# Designing a nanobody against a MoaD/ThiS family protein

Target, a MoaD/ThiS family protein from Caulobacterales: MDERRRGRELAADLRPSAGNLLRRGGAPRMISVFVPSQLTAYTGGVTRVQAQGGTVGAVLDDLDRAYPGLKFRVIDEQDRVRRHMRLFVGQEETRDVRRSIAPGEELLIFGALSGG

Starting nanobody, numbered sequentially along the chain: QVQLQESGGGLVQAGGSLRLSCAASGRISDDYAIGWFRQAPGKEREFVATILLRYSFTYYTDSVKGRFTISRDNAKNTVYLQMNSLKPDDTAVYYCAARRLDGDGLGGADEYDYWGQGTQVTVSS

In silico complex, binder last:
Amino acid sequence: MDERRRGRELAADLRPSAGNLLRRGGAPRMISVFVPSQLTAYTGGVTRVQAQGGTVGAVLDDLDRAYPGLKFRVIDEQDRVRRHMRLFVGQEETRDVRRSIAPGEELLIFGALSGG
Amino acid sequence: QVQLQESGGGLVQAGGSLRLSCAASGRISDDYAIGWFRQAPGKEREFVATILLRYSFTYYTDSVKGRFTISRDNAKNTVYLQMNSLKPDDTAVYYCAARRLDGDGLGGADEYDYWGQGTQVTVSS
């Protein structure tokens, strides 16, 4: 009775019925996210993290679950990117949280440029 | 410790092109960003372009977008700035600089730890 990979068990259970309780099937696509230094207090000092999501907003939601408070440093309650924040998916800047993130793309979050 | 040396500057007519090189000696890893800055006489040093090596991410100040392209060579110890459609306002000493990618990402000059000595670019009208 050994069902570790198929999700059952021992104690309990891998019941398929729980909403999005467990991922079964193929592995989820993780998105690499660059976090600027002004936000690394939320990540324990880590500037490169992984998150799930198919859009900028979904990725920010996932980051907030892992690092509470991080999302609202980047977007406001109306889902607008804060004025001093710059977000890029690959090479394309976006301020629209509905922008999709394709497999292999990365989300980069920057604060305002310092003067030079 | 990283040492940087720029080359490729010179005199060129407006509309012309130059390719600057930033050769690094020492230990440049993908954990670095390389930036180009420029300083015209009497002005503060200003950001021109950066490449974040791990991501191959490039970013340009507005006045050079579409005209300048930053890239790196296959050996990863040299970064280039291809400058096309040059204008007299592009006249400056150009510096390359390096920093680790543990700061604010795009970063201004004060976040760069290693600097080259500069190469003069002069664009005549």

All structures and binding changes here are computed predictions, and none has been checked by experiment.

## Variant 1

Binder Tyr55, in CDR2, rests on target Phe34, Glu106 and Leu108, while Gly105, in CDR3, grazes target Phe34 and Phe110. What follows from changing tyrosine 55 to arginine and glycine 105 to glutamine?

Result: The pair is predicted to impair binding, and no reliable pose emerges. Arginine may suit this largely nonpolar patch poorly, but either change could be responsible. The starting design remains the parent sequence.

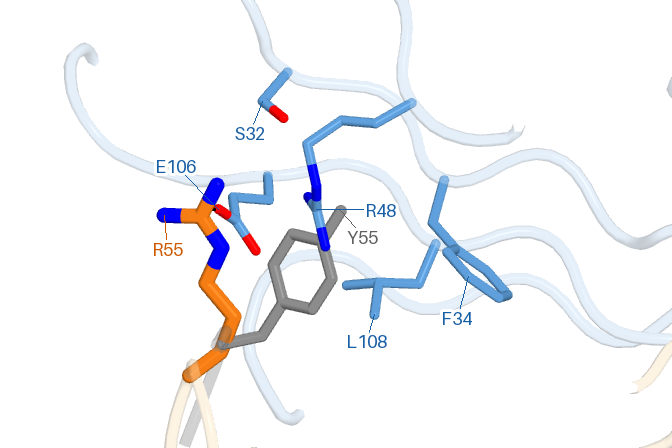
Tyrosine 55 to arginine near target Phe34, Glu106 and Leu108, with the old side chain gray, the new one orange and the target blue. Throughout, dashed lines are the polar contacts of just the one model drawn; the text follows the consensus of the predictions, so the two can differ.

## Variant 2

Leu106, in the binder's CDR3, lies against target Phe110. How does changing leucine 106 to proline affect binding?

Result: The change is computed to be favorable, and this variant becomes the parent sequence. Pro106 meets target Leu113 and Ser114. Binder Tyr59 also reaches Leu113, and the backbone of binder Gly107 hydrogen-bonds to Ser114. Proline restricts backbone motion, so it may hold CDR3 in a shape that fits this target loop.

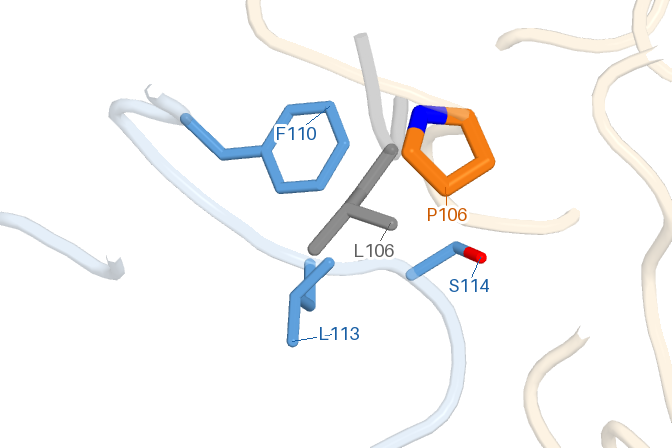
Leucine 106 to proline, with target Phe110, Leu113 and Ser114.

## Variant 3

Binder Tyr55 now touches target Phe34, Arg48, Glu106 and Leu108, and binder Thr58 hydrogen-bonds to target Gln91 through backbone and side chain. What happens on changing tyrosine 55 to glutamate and threonine 58 to asparagine?

Result: This is a large predicted loss, and the variant is dropped. Its placement is uncertain. Glutamate removes an aromatic ring and may repel target Glu106, though the change at 58 could also contribute.

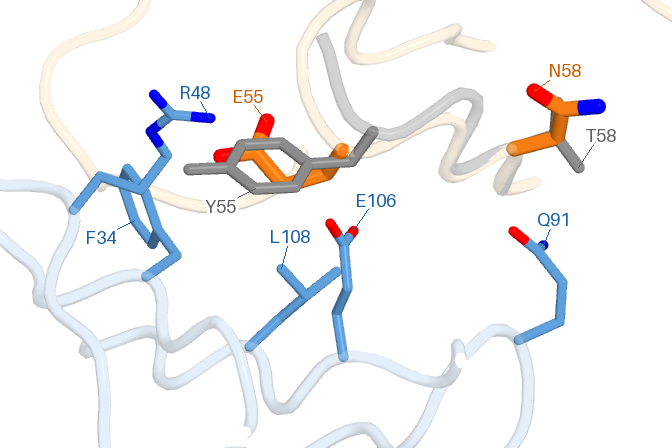
Tyrosine 55 to glutamate and threonine 58 to asparagine, overlaid on the parent's pose near target Phe34, Gln91 and Glu106.

## Variant 4

Binder Tyr55 and Thr58 have those same contacts, while Gly103 and Asp104 hydrogen-bond to target Ser37. How does the design fare with tyrosine 55 to tryptophan, threonine 58 to valine, glycine 103 to leucine and aspartate 104 to glutamate?

Result: It comes out far behind in the prediction, and the parent sequence stays. No dependable pose is found. Valine lacks threonine's hydroxyl and the other replacements add bulk, so lost hydrogen bonding and crowding are both plausible.

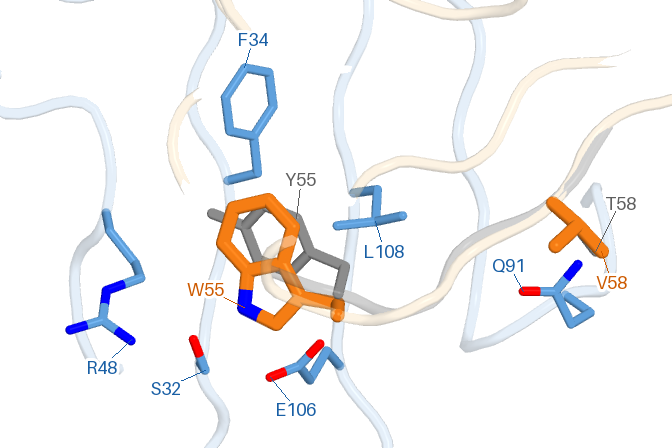
Tyrosine 55 to tryptophan and threonine 58 to valine, overlaid on the parent's pose near target Phe34, Gln91 and Leu108.

## Variant 5

Binder Tyr55 sits on the target's Phe34 patch and Gly105 skims target Phe110. The backbones of binder Gly103 and Gly107 bond to target Ser37 and Ser114, respectively. What is the effect of tyrosine 55 to phenylalanine, glycine 103 to phenylalanine, glycine 105 to serine and glycine 107 to aspartate?

Result: The set is predicted to improve binding, and the whole set carries forward. Phe55 keeps target Phe34 and Leu108. Phe103 spreads over target Phe34, Val35, Pro36, Thr47, Leu108 and Phe110, and both it and Ser105 form backbone hydrogen bonds with target Gly111. Asp107 lies against target Leu113 and hydrogen-bonds to Ser114.

Binder Asp104 releases target Ser37, which Asp102 picks up, while binder Arg54 and Leu101 lose their packing. Covering nonpolar surface and adding hydrogen bonds probably outweighs these losses, but this variant cannot apportion the credit.

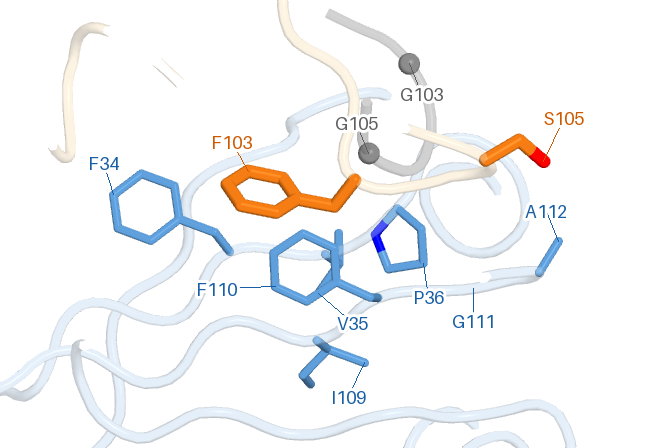
Glycine 103 to phenylalanine and glycine 105 to serine near target Phe34, Phe110 and Gly111, with the old binder overlaid on the new pose.

## Variant 6

Binder Phe103 covers the surface around target Phe34, and Asp107 holds target Leu113 and Ser114. What comes of changing phenylalanine 103 to leucine and aspartate 107 to glycine?

Result: The variant is expected to be a much weaker binder and is set aside. The model cannot place it reliably. Leucine lacks the broad ring and glycine has no side chain to bond with Ser114, so both anchors may suffer.

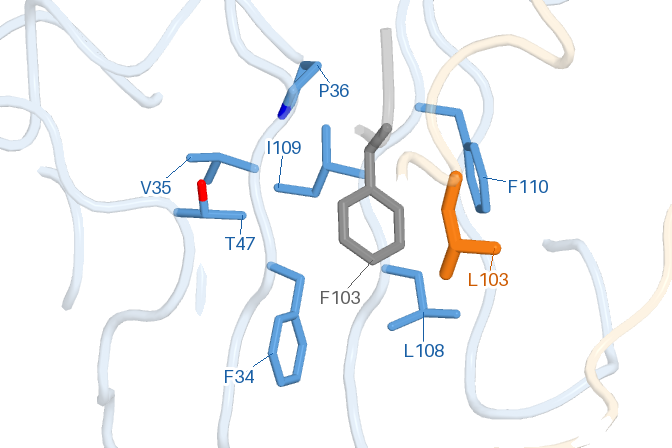
Phenylalanine 103 to leucine, overlaid on the parent's pose near target Phe34, Pro36 and Phe110.

## Variant 7

Binder Phe57 lies on target Phe88, Leu108 and Phe110, and Tyr59 touches target Arg86, Phe88, Leu113 and Ser114. Binder Phe103 covers the Phe34 patch, and Asp104 bonds to target Gln38. What do phenylalanine 57 to lysine, tyrosine 59 to proline, phenylalanine 103 to leucine and aspartate 104 to tyrosine do together?

Result: They are computed to be strongly unfavorable and are not kept. No trustworthy pose results. Stripping aromatic rings from the interface and putting a charge on nonpolar surface are likely causes.

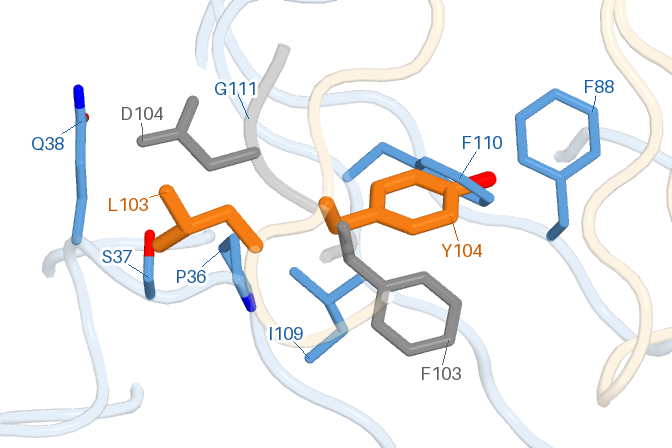
Phenylalanine 103 to leucine and aspartate 104 to tyrosine, overlaid on the parent's pose near target Pro36, Gln38 and Phe110.

## Variant 8

Binder Phe55 contacts target Phe34 and Leu108, beside Phe57 on target Phe88, Leu108 and Phe110. How does binding respond to phenylalanine 55 to tyrosine and phenylalanine 57 to valine?

Result: The prediction is a large loss, so the parent sequence stands. Tyr55 retains the packing and adds a backbone bond to target Gln91, but Val57 reaches only Phe88. Binder Tyr59 loses contacts, and binder Lys65 approaches the similarly charged target Arg86. Valine seems too short for this site, although tyrosine may share the blame.

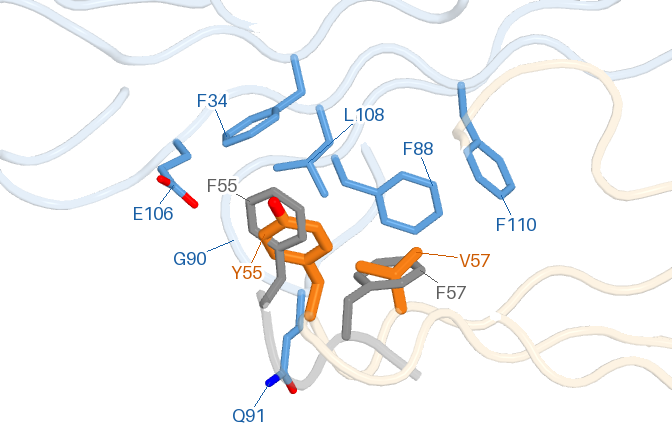
Phenylalanine 57 to valine and phenylalanine 55 to tyrosine, with target Phe34, Phe88, Leu108 and Phe110.

## Variant 9

Binder Ser56 brushes target Gln91, and Phe57 occupies the Phe88 patch. Binder Asp102 and Asp104 bond to target Ser37 and Gln38, respectively. What happens with serine 56 to glycine, phenylalanine 57 to lysine, aspartate 102 to glutamate and aspartate 104 to serine?

Result: The combination is predicted to impair binding severely and is discarded. Its pose is unresolved. Lysine again replaces a well-packed ring, and altering the aspartates may disturb their hydrogen bonds, but these effects cannot be separated.

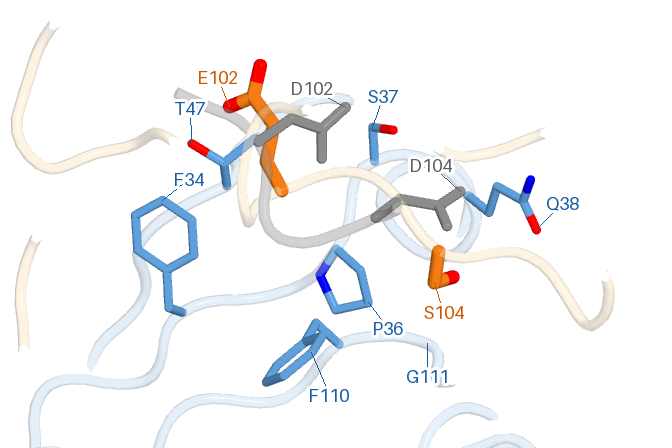
Aspartate 104 to serine and aspartate 102 to glutamate near target Ser37 and Gln38.

## Variant 10

Binder Phe55 rests against target Phe34 and Leu108. What does phenylalanine 55 to tyrosine do alone?

Result: It falls far behind in the prediction, and Phe55 stays. There is no reliable pose to explain why. Earlier parent sequences accommodate tyrosine, so its hydroxyl may be costly specifically alongside the remodelled CDR3. This change could also account for the loss in variant 8.

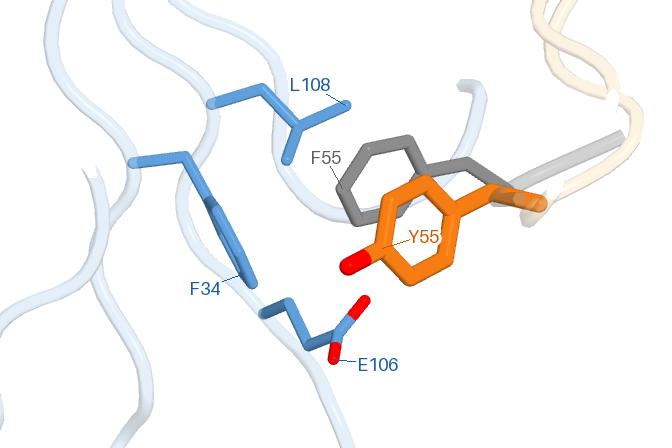
Phenylalanine 55 to tyrosine, overlaid on the parent's pose near target Phe34, Glu106 and Leu108.

## Variant 11

Binder Arg54 has no lasting target contact. Phe55 touches target Phe34 and Leu108, Asp102 bonds to target Ser37, and Ser105 to target Gly111. What is the outcome of arginine 54 to leucine, phenylalanine 55 to asparagine, aspartate 102 to methionine and serine 105 to aspartate?

Result: A much weaker binder is expected, and none of the changes is retained. The model finds no convincing placement. Losing the ring at 55 is one plausible cause among several.

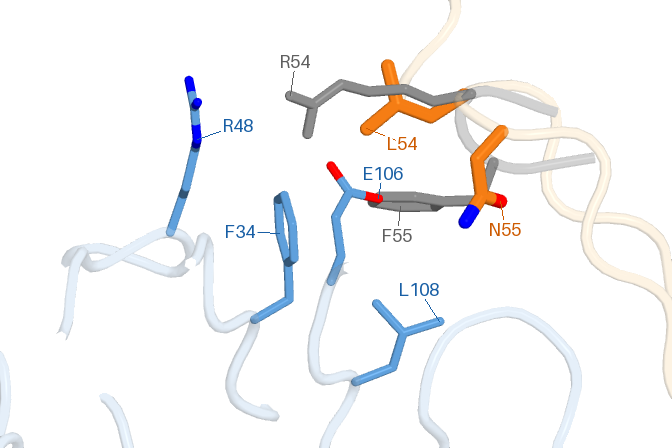
Phenylalanine 55 to asparagine and arginine 54 to leucine, overlaid on the parent's pose near target Phe34, Arg48 and Leu108.

## Variant 12

Binder Arg54, close to target Arg48 in the starting design, makes no persistent contact in the parent sequence. How does arginine 54 to glycine fare?

Result: It comes out ahead in the prediction and becomes the parent sequence. The pose shifts, and the Gly54 backbone hydrogen-bonds to target Arg48. Binder Phe55 gains target Val33 and Arg48, and the Ser56 backbone bonds to target Glu106. Binder Asp102 lets go of target Ser37, and Tyr59 no longer packs against target Arg86. Removing a bulky positive side chain near Arg48 probably lets CDR2 settle closer.

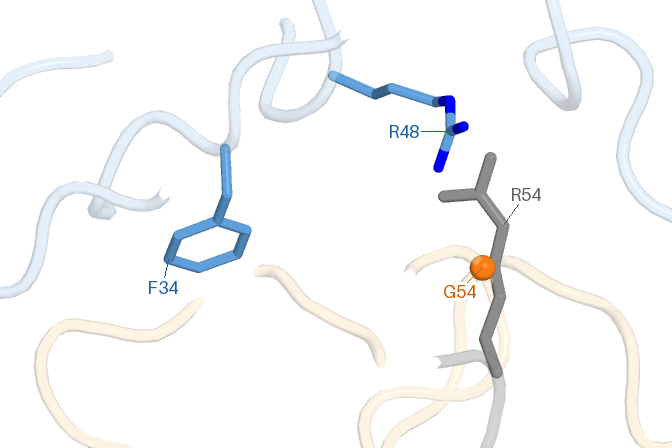
Arginine 54 to glycine, with target Phe34 and Arg48.

## Variant 13

Binder Ser29, in CDR1, has no stable contact, while Gly54 bonds to target Arg48. Phe55 touches target Val33, Phe34, Arg48, Glu106 and Leu108, and Phe103 meets target Phe34 and Ser37. What follows from serine 29 to arginine, glycine 54 to phenylalanine, phenylalanine 55 to asparagine and phenylalanine 103 to aspartate?

Result: The set is computed to be highly unfavorable, leaving the parent sequence in place. In a shifted pose, Phe54 lies on target Phe34 and Arg48, Asn55 holds only Glu106, and Asp103 hardly reaches Ser37. Arg29 stays unengaged. Binder Ser56 and Asp104 lose backbone bonds. The new ring apparently cannot make up for the packing surrendered at 55 and 103.

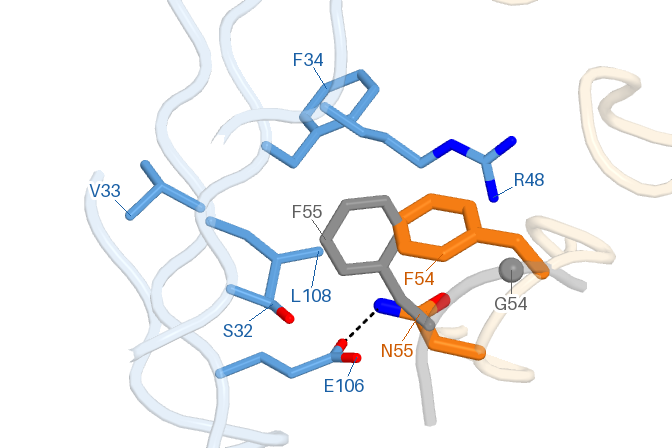
Phenylalanine 55 to asparagine and glycine 54 to phenylalanine, with target Phe34, Arg48 and Glu106.

## Variant 14

Binder Leu101 lightly touches target Phe34 and Thr47. What does leucine 101 to tyrosine do?

Result: Predicted binding is essentially unchanged, and Leu101 stays. Tyrosine packs against both target residues, yet the fuller contact brings no clear benefit, for reasons the contacts do not reveal.

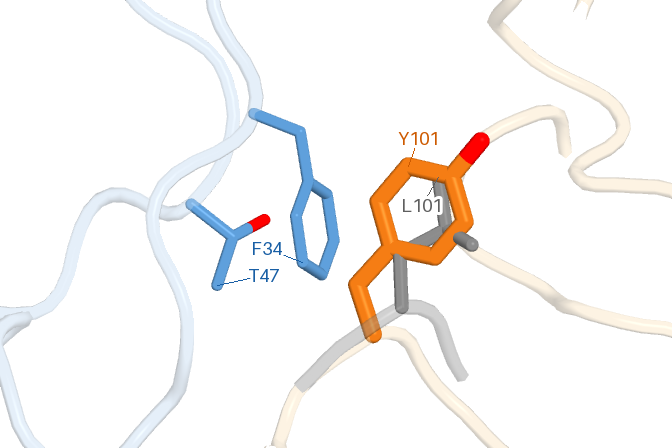
Leucine 101 to tyrosine, with target Phe34 and Thr47.

## Variant 15

Binder Ser29 makes no consistent contact with the target. What is the effect of serine 29 to tyrosine?

Result: The change is computed to be about neutral and is not adopted. Tyr29 finds no steady partner either, which suggests that this position lies outside the interface.

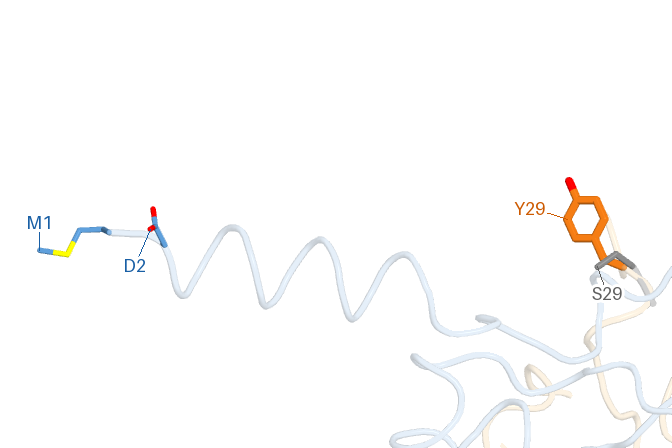
Serine 29 to tyrosine, with target Met1 and Asp2.

## Variant 16

Binder Asp104 now hydrogen-bonds to target Ser37, to the backbone of Ser37 and Gln38, and through its own backbone to Gly111. How does aspartate 104 to phenylalanine affect binding?

Result: It is predicted to impair binding greatly, so Asp104 stays. Phe104 only skims target Phe110 and Gly111, and neighboring binder Phe103 loses its hold on target Phe34 and Ser37. A ring cannot replace the carboxylate's hydrogen bonds, which probably position this part of CDR3.

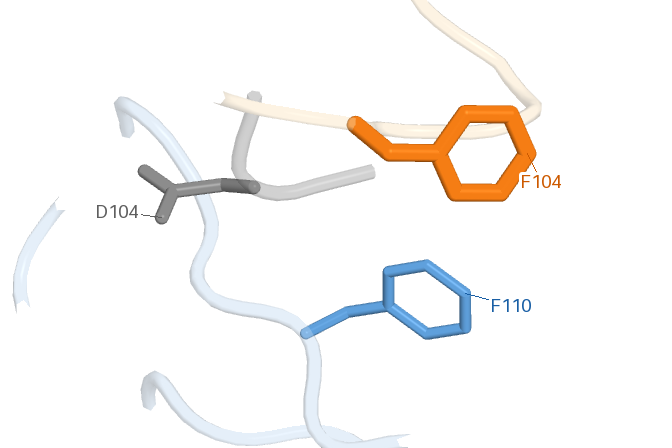
Aspartate 104 to phenylalanine near target Phe110, with the old binder overlaid on the new pose.

## Variant 17

Binder Arg99 and Asp110, both in CDR3, have no lasting target contacts. What happens on changing arginine 99 to alanine and aspartate 110 to glutamate?

Result: The pair gives a predicted gain, and both changes are kept. Neither new residue engages the target, so contacts do not explain the result. An indirect effect on loop shape is possible.

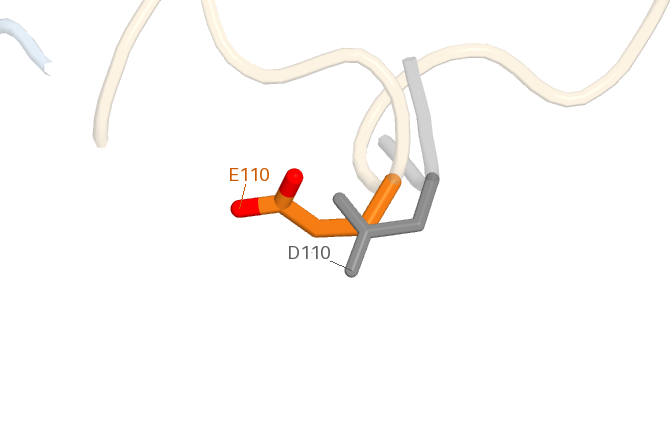
Aspartate 110 to glutamate, with no target residue near enough to draw.

## What the predictions favor

Variant 17 is the best design overall. It is expected to be a much stronger binder than the start, and its interface is modelled with confidence.

Final nanobody: QVQLQESGGGLVQAGGSLRLSCAASGRISDDYAIGWFRQAPGKEREFVATILLGFSFTYYTDSVKGRFTISRDNAKNTVYLQMNSLKPDDTAVYYCAAARLDFDSPDGAEEYDYWGQGTQVTVSS

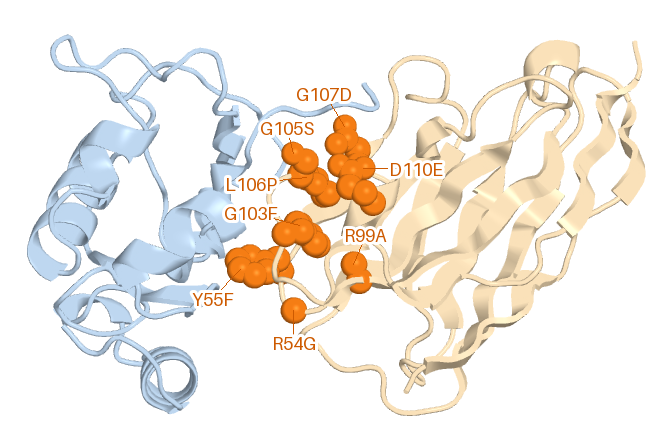
The final complex, with the target pale blue, the binder pale orange and side chains that differ from the start as orange spheres.

The predictions favor aromatic cover of the target's nonpolar strands. Binder Phe55 and Phe103 meet target Phe34, while Phe57 spans target Phe88, Leu108 and Phe110, supported by binder Leu52 and Tyr59. The evidence for phenylalanine is most direct at 55, since 57 and 103 change only in combinations.

Around that core, the models favor compact residues that permit hydrogen bonds. Binder Gly54 and Ser56 offer their backbones to target Arg48 and Glu106, Thr58 bonds to Gln91, and Asp104 anchors Ser37 and Gln38. Along the target loop from Ala112 to Gly115, binder Ser105 and Asp107 supply hydrogen bonds, with rigid Pro106 resting on Leu113.

Tyrosine at binder positions 29 or 101 offers no predicted advantage. The predictions argue against arginine at 54, a hydroxyl on the ring at 55 once CDR3 is remodelled, phenylalanine at 104, and combinations that trade the rings at 55, 57 or 103 for smaller or charged side chains.